Reshaping a nanobody against OR38

The target is Protein OR38 from Thermotoga maritima: MGSHQEYIKKVTDELKELIQNVNDDIKEVEKNPEDMEYWNKIYRLVHTMKEITETMGFSSVAKVLHTIMNLVDKMLNSEIKITSDLIDKVKKKLDMVTRELDKKVSGSYLVPR

The starting binder is a nanobody: QVQLQESGGGLVQAGGSLRLSCAASGTTSNLRGMGWYRQAPGKERELVAGIISGLFTRYADSVKGRFTISRDNAKNTVYLQMNSLKPEDTAVYYCAVTRYFPTDDVDEDAYWGQGTQVTVSS

The two are predicted to dock like this:
Amino acid sequence: MGSHQEYIKKVTDELKELIQNVNDDIKEVEKNPEDMEYWNKIYRLVHTMKEITETMGFSSVAKVLHTIMNLVDKMLNSEIKITSDLIDKVKKKLDMVTRELDKKVSGSYLVPR
Amino acid sequence: QVQLQESGGGLVQAGGSLRLSCAASGTTSNLRGMGWYRQAPGKERELVAGIISGLFTRYADSVKGRFTISRDNAKNTVYLQMNSLKPEDTAVYYCAVTRYFPTDDVDEDAYWGQGTQVTVSS
Repeated sequence: MGSHQEYIKKVTDELKELIQNVNDDIKEVEKNPEDMEYWNKIYRLVHTMKEITETMGFSSVAKVLHTIMNLVDKMLNSEIKITSDLIDKVKKKLDMVTRELDKKVSGSYLVPR
Repeated sequence: QVQLQESGGGLVQAGGSLRLSCAASGTTSNLRGMGWYRQAPGKERELVAGIISGLFTRYADSVKGRFTISRDNAKNTVYLQMNSLKPEDTAVYYCAVTRYFPTDDVDEDAYWGQGTQVTVSS
């Protein structure tokens, strides 16, 4: 396994740590969906992840993160009603991010660029 | 619950170098971002350099090429190597730890050091 592949795995491991931080904040908004402080924390963490993925050229991951940011931004600006279904949608999109990151590790094995 | 110990400040002549250190202790496992901010008299606190996850860095334009931020994850310590110092770099320098990639939009929940004075004489 080459140094490029080791670097991609290290970056994806760090991104997964940030995802865990987002999941912890999501647990707080599940208890109190109207807690804008925690929604703002979620927004800032996802923005951090999007910046990292853009630097890495992980375009597919960055697009999912951008979608999450847009949803959370609408919640913060009271443009949509916060419901359990909407929180579940955010959680499902975070699961997509994890799966896309796993593809980057597997893809670097099979089709390095 | 998080304690920050800064060191390395002082008086130096223009063109000189200093290395700041900031050691974090306590419950820091989810605090992936660390940074250095500075505040000169009569000015707002500004980001100097930030690092997230020990991998990704960001610098103020005024210090690019002269300052280097780094992190020793094992010691939970962030460093700021300051070279080619100018009188304009004179300020109190603050270490911060946070959950985010540090920006000029300061995190209200960040943990801050006490500050260390850097004075650059002409």

Residues are numbered sequentially along each chain, not by an antibody scheme. However reasonable they look, the structures and outcomes here are computed rather than measured.

The nanobody sits against the target's helices with all three binding loops. From CDR1, Asn30 reaches target Asn21 and Arg32 pairs with target Glu14. From CDR2, Leu55 and Phe56 cover a largely nonpolar patch around target Val11, Ile52 and Met56, while Arg58 pairs with target Glu51. From CDR3, Tyr100 and Phe101 lie along the target helix bearing Lys41, Arg44, Leu45 and Thr48. Each step changes the working design, meaning the best binder so far, and is compared with it.

What does Pro102Leu do, at a CDR3 position with no lasting target contact? The modelled interface deteriorates, and the variant cannot be placed reliably, so proline stays. Contacts do not explain this, though proline's rigid backbone may help position its aromatic neighbors.

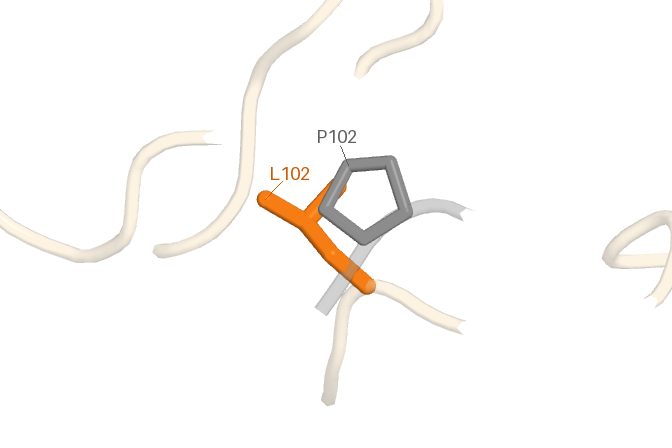
Pro102Leu, with the old side chain gray and the new one orange; target residues, blue in close-ups, are too distant to appear here. Only one of the repeated predictions is pictured each time, with dashes for its possible hydrogen bonds; a bond that most other predictions lack is treated as absent in the text.

Does Asp105Asn matter, removing the charge from a CDR3 residue that makes a backbone hydrogen bond with target Arg44? It is predicted to be harmless but brings no gain, and is not kept. Asn105 has no persistent contact, while binder Ile52 comes to rest on target Thr48. The loss and gain may offset each other.

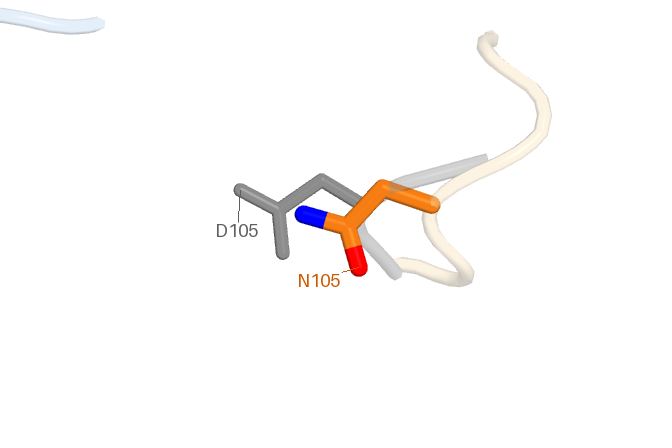
Asp105Asn, with no target residue near enough to draw.

What follows from Asp107Ile and Asp109Ile together in CDR3? Asp107 only grazes target Arg44, while Asp109 forms a salt bridge with target Lys41 near the target's like-charged Glu37. The pair scores below the working design and is dropped. No dependable pose emerges. Isoleucine cannot keep the salt bridge, a possible cause, but the two changes are not separated here.

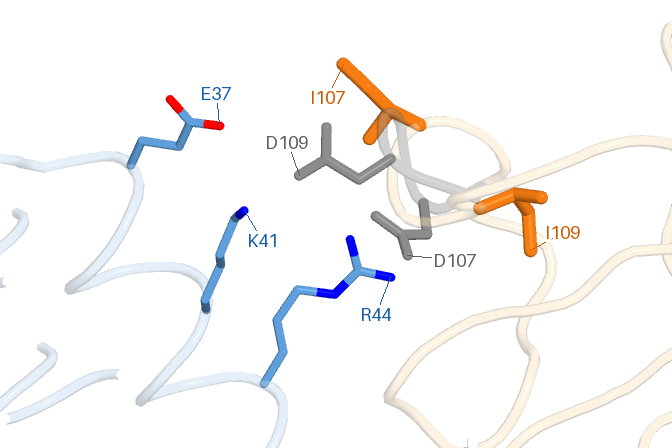
Asp107Ile and Asp109Ile laid onto the earlier design's pose, beside target Glu37, Lys41 and Arg44.

How does Arg58His fare, where the CDR2 arginine forms a salt bridge with target Glu51? It is disfavored by the calculation, and arginine remains. The variant's placement is uncertain, but histidine, shorter and mostly neutral, probably offers the glutamate a poorer partner.

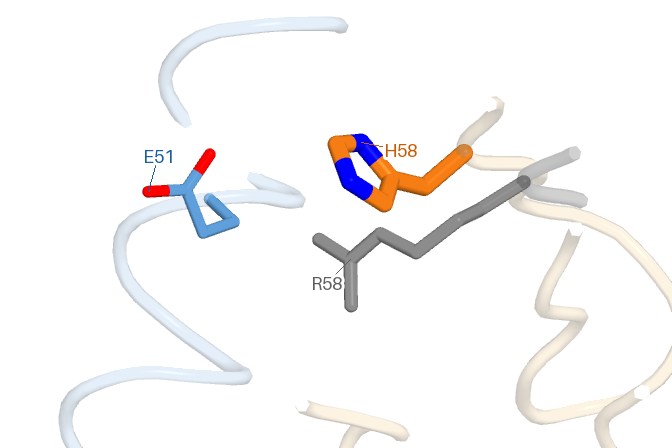
Arg58His beside target Glu51.

What about Asp109Leu alone, replacing the aspartate that pairs with target Lys41 near Glu37? It underperforms in silico and is set aside, with no trustworthy pose. Trading a salt bridge for a nonpolar side chain in these charged surroundings probably costs more than any relief from repulsion.

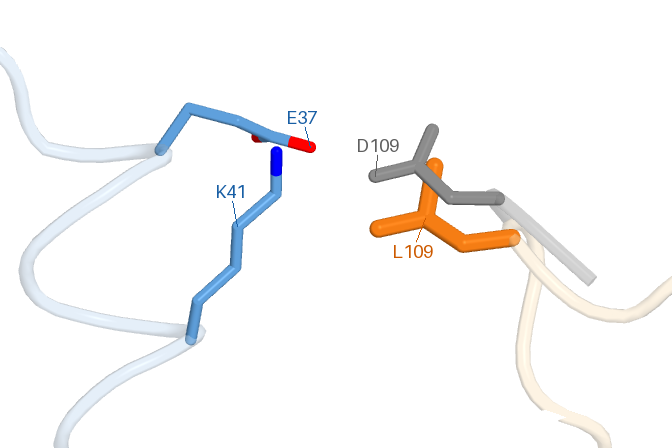
Asp109Leu beside target Glu37 and Lys41.

What happens with Asp107Tyr, which puts an aromatic ring where aspartate just brushes target Arg44? The modelled interface improves greatly, and the change is carried forward. Tyr107 lies against that arginine, plausibly because a broad ring suits its flat, positively charged end. Elsewhere, binder Ile52 and Phe56 gain contact with target Thr48 and Thr55, respectively. These gains seem to outweigh the costs: binder Leu55 leaves target Glu14, binder Asp109 loses its bridge to target Lys41, and binder Glu108 nears the target's like-charged Glu37.

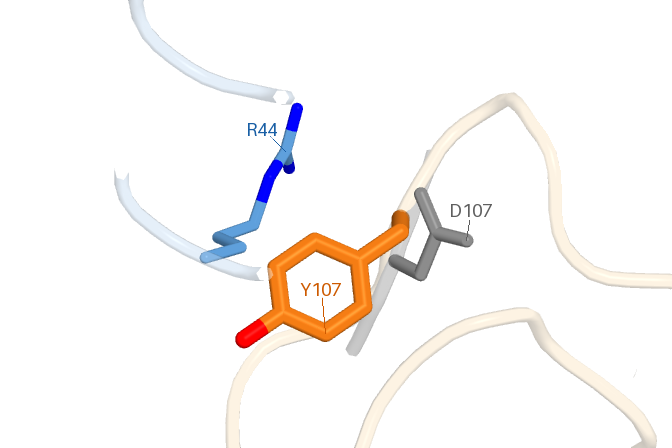
Asp107Tyr beside target Arg44.

How do Phe101Glu and Tyr107Arg fare together? In CDR3, Phe101 rests on target Thr48 and Glu51, with a backbone hydrogen bond to the threonine, and Tyr107 rests on target Arg44. The variant scores far below the working design, so both rings stay. It has no reliable pose. Each change removes a ring and could bring like charges together, glutamate by target Glu51 and arginine by target Arg44, so either may be responsible.

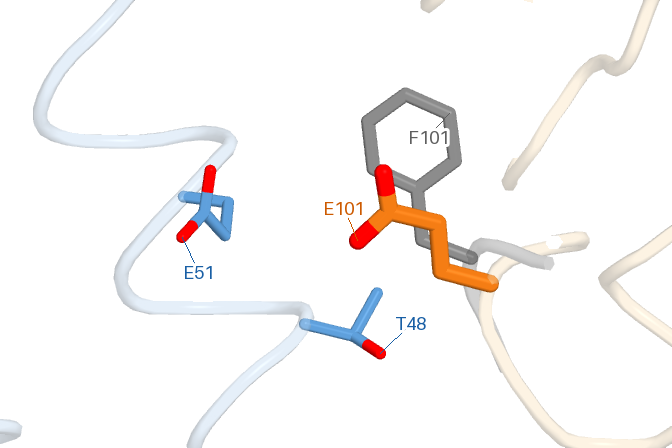
Phe101Glu beside target Thr48 and Glu51.

What comes of Arg32Lys in CDR1, where arginine pairs with target Glu14 and leans on target Leu18? It outperforms the working design in silico and is adopted. Lys32 forms salt bridges with target Glu14 and Glu17, and also lies against the latter. The charge is unchanged, so the slimmer lysine may simply fit this acidic stretch better.

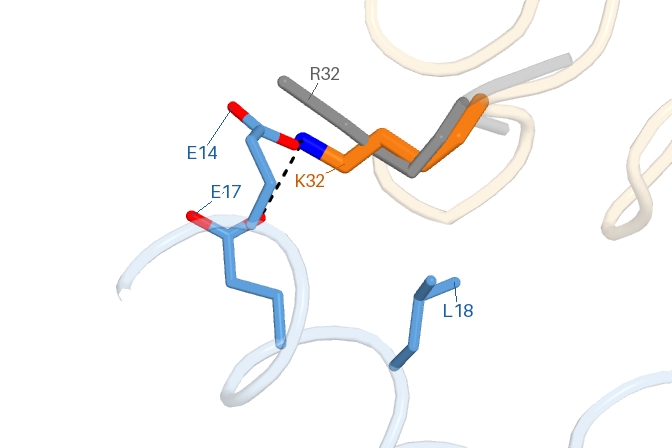
Arg32Lys beside target Glu14, Glu17 and Leu18.

What if Ser53Gly and Gly54Ser move a serine one place along CDR2? Ser53 touches and hydrogen-bonds to target Glu14, while Gly54 has no regular partner. The swap is favored by the calculation, and both changes are kept. Gly53 hardly meets that glutamate, but Ser54 hydrogen-bonds to it through both backbone and side chain. Binder Leu55 trades target Val11 for Tyr7, binder Asp109 regains target Lys41, and binder Lys32 gives up its bridge to target Glu14. Better hydrogen-bond geometry is a likely reason, though the credit belongs to the pair.

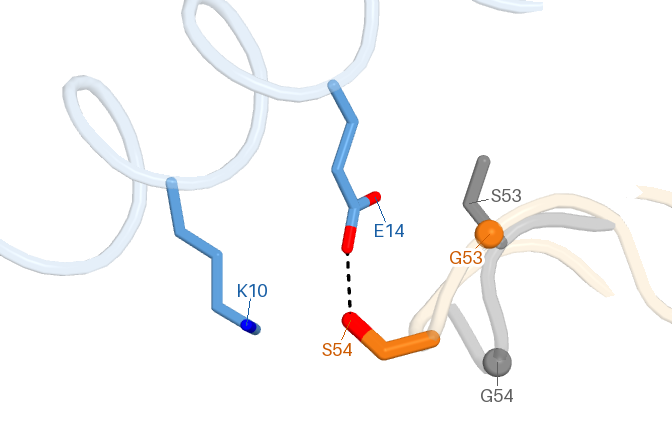
Ser53Gly and Gly54Ser beside target Lys10 and Glu14.

What is the effect of Asp109Glu, lengthening the CDR3 acid that pairs with target Lys41? The modelled interface deteriorates sharply, and aspartate is retained. Yet Glu109 lies against target Lys41 and forms salt bridges with both it and target Arg44. These contacts do not explain the result, a reminder that added salt bridges need not make a better design.

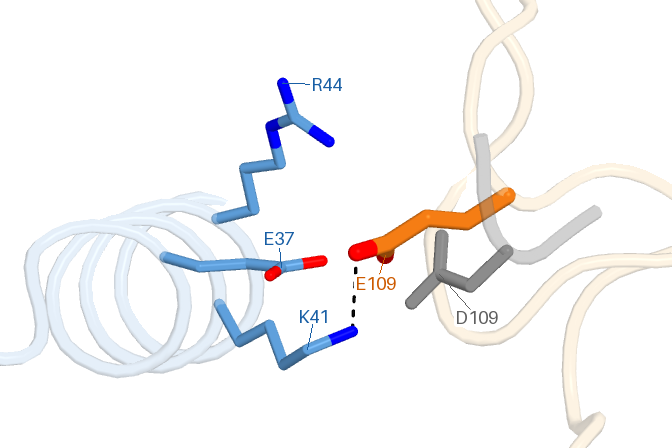
Asp109Glu beside target Glu37, Lys41 and Arg44.

How does the design respond to Asn30Gly in CDR1, where asparagine now only skims target Asn21? The change is predicted to be harmful and is left out. Gly30 makes a backbone hydrogen bond with that target residue, but binder Asp109 loses its bridge to target Lys41. That loss, or a more flexible loop, may be the cost.

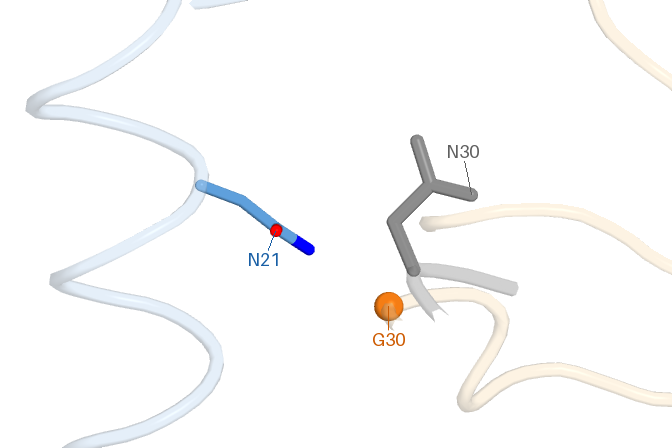
Asn30Gly beside target Asn21.

What do Arg99Leu and Tyr100Asp do together in CDR3? Arg99 pairs with target Asp25, touches target Leu45 and sits near the target's like-charged Lys41, while Tyr100 covers target Arg44 and Leu45. The pair is strongly disfavored by the calculation and is discarded. The binder's position becomes uncertain. Replacing a ring with a small acid beside a leucine is a plausible cause, although the two effects are mixed.

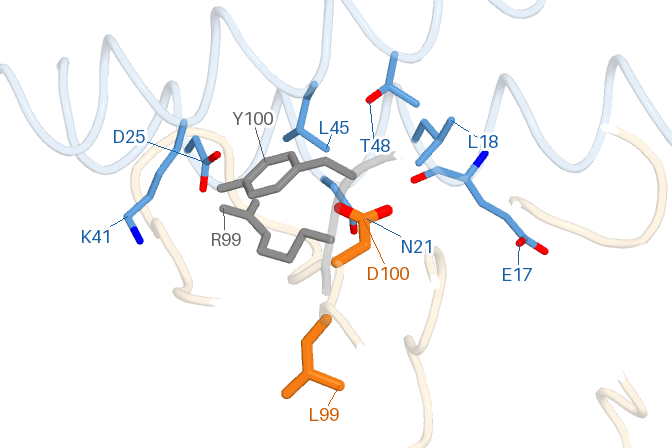
Arg99Leu and Tyr100Asp laid onto the earlier design's pose, among target residues including Asn21, Asp25, Lys41 and Leu45.

Where do Ile52Val and Leu55Arg in CDR2 lead? Binder Ile52 rests on target Thr48 and the target's own Ile52, and binder Leu55 on target Tyr7 and Lys10. The variant underperforms by a wide margin in silico, and neither change is kept. No convincing pose is found. Valine may leave a gap, and arginine may be repelled by target Lys10, but neither can be singled out.

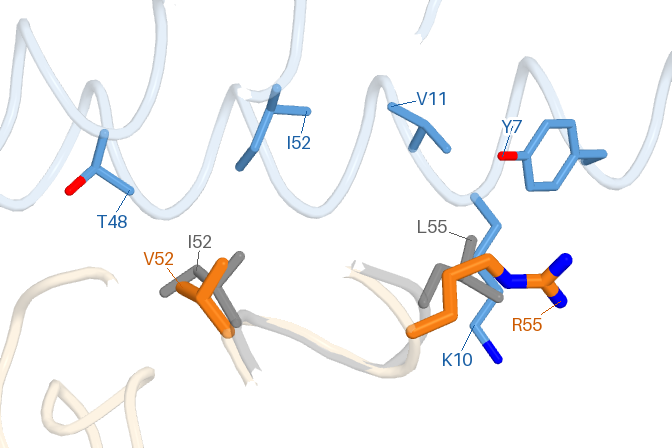
Ile52Val and Leu55Arg beside target Tyr7, Lys10, Val11, Thr48 and Ile52.

What does Arg99Thr do by itself, replacing the arginine that pairs with target Asp25 beside target Leu45 and Lys41? It scores about level with the working design, which keeps arginine. Thr99 makes only faint contact with target Leu18 and Leu45. Binder Tyr100 loses target Leu45, binder Phe101 loses target Glu51, and a salt bridge between binder Glu108 and target Arg44 disappears. Relief of the repulsion from target Lys41 may compensate, and the bridge to target Asp25 appears dispensable.

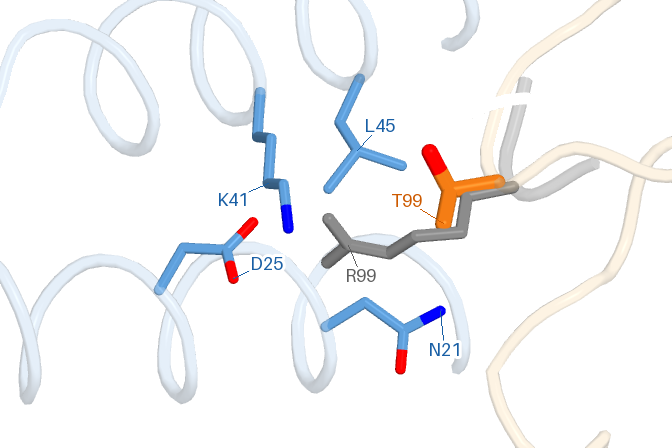
Arg99Thr beside target Asn21, Asp25, Lys41 and Leu45.

How does Leu55Tyr turn out, where the CDR2 leucine lies against target Tyr7 and Lys10? It is predicted to be helpful and joins the working design. Tyr55 keeps both contacts and also reaches target Val11. The larger ring probably covers more of this helix without adding a charge beside the lysine.

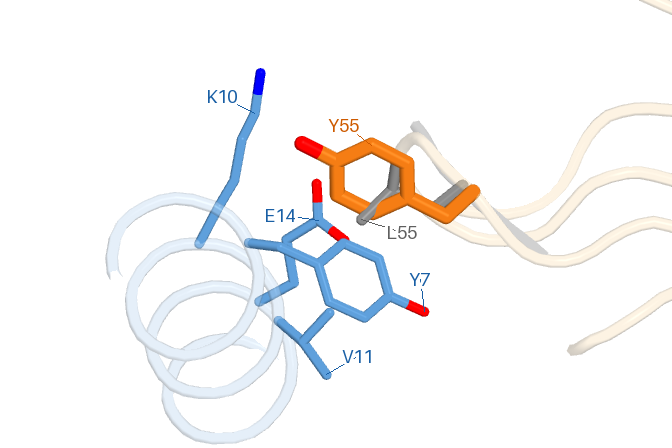
Leu55Tyr beside target Tyr7, Lys10, Val11 and Glu14.

What results from Phe101Ala, trimming the CDR3 residue that covers target Thr48 and Glu51 and makes a backbone hydrogen bond to the former? The modelled interface deteriorates greatly, so phenylalanine stays. The variant cannot be positioned with confidence. Alanine has the same backbone groups, which suggests that the ring's packing is what matters.

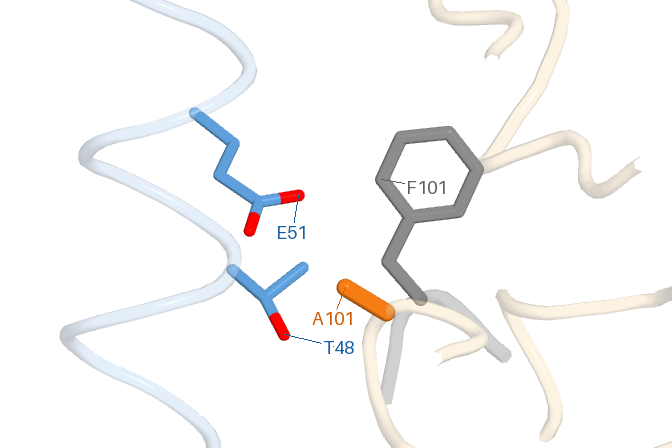
Phe101Ala beside target Thr48 and Glu51.

The best design overall carries Arg32Lys, Ser53Gly, Gly54Ser, Leu55Tyr and Asp107Tyr. It scores far above the starting design, and its interface is predicted with confidence.

Its sequence is: QVQLQESGGGLVQAGGSLRLSCAASGTTSNLKGMGWYRQAPGKERELVAGIIGSYFTRYADSVKGRFTISRDNAKNTVYLQMNSLKPEDTAVYYCAVTRYFPTDDVYEDAYWGQGTQVTVSS

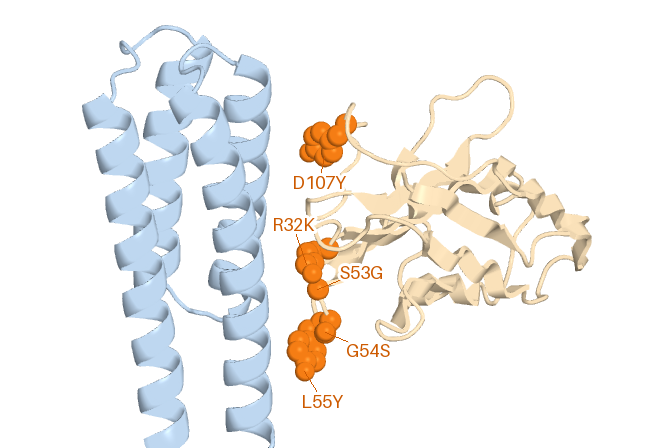
The whole final complex, with the target pale blue, the binder pale orange and the side chains that differ from the start as orange spheres.

What does this target want from a binder? The predictions favor aromatic side chains laid along its helices. Binder Tyr107 against target Arg44 gives the largest predicted gain, binder Tyr55 suits target Tyr7, Lys10 and Val11, and binder Phe101 appears to need its bulk over target Thr48 and Glu51. Binder Ile52 and Phe56 pack around target Ile52, and binder Tyr100 covers target Arg44 and Leu45, although none of these three is tested alone.

Around that packing, the predictions favor polar partners of the proper reach: binder Lys32 for target Glu17, binder Ser54, with Gly53 beside it, for target Glu14, and binder Arg58 for target Glu51. At binder position 109 they prefer aspartate, which pairs with target Arg44 in the final model, over both leucine and the longer glutamate. Binder position 99 is more forgiving and accepts threonine.

They argue against replacing the CDR3 rings with small or charged residues and, on the evidence of paired changes only, against putting like charges beside target Lys10, Arg44 or Glu51. They also favor keeping binder Pro102 and Asn30, whose replacements are disfavored even though these residues have little or no contact with the target.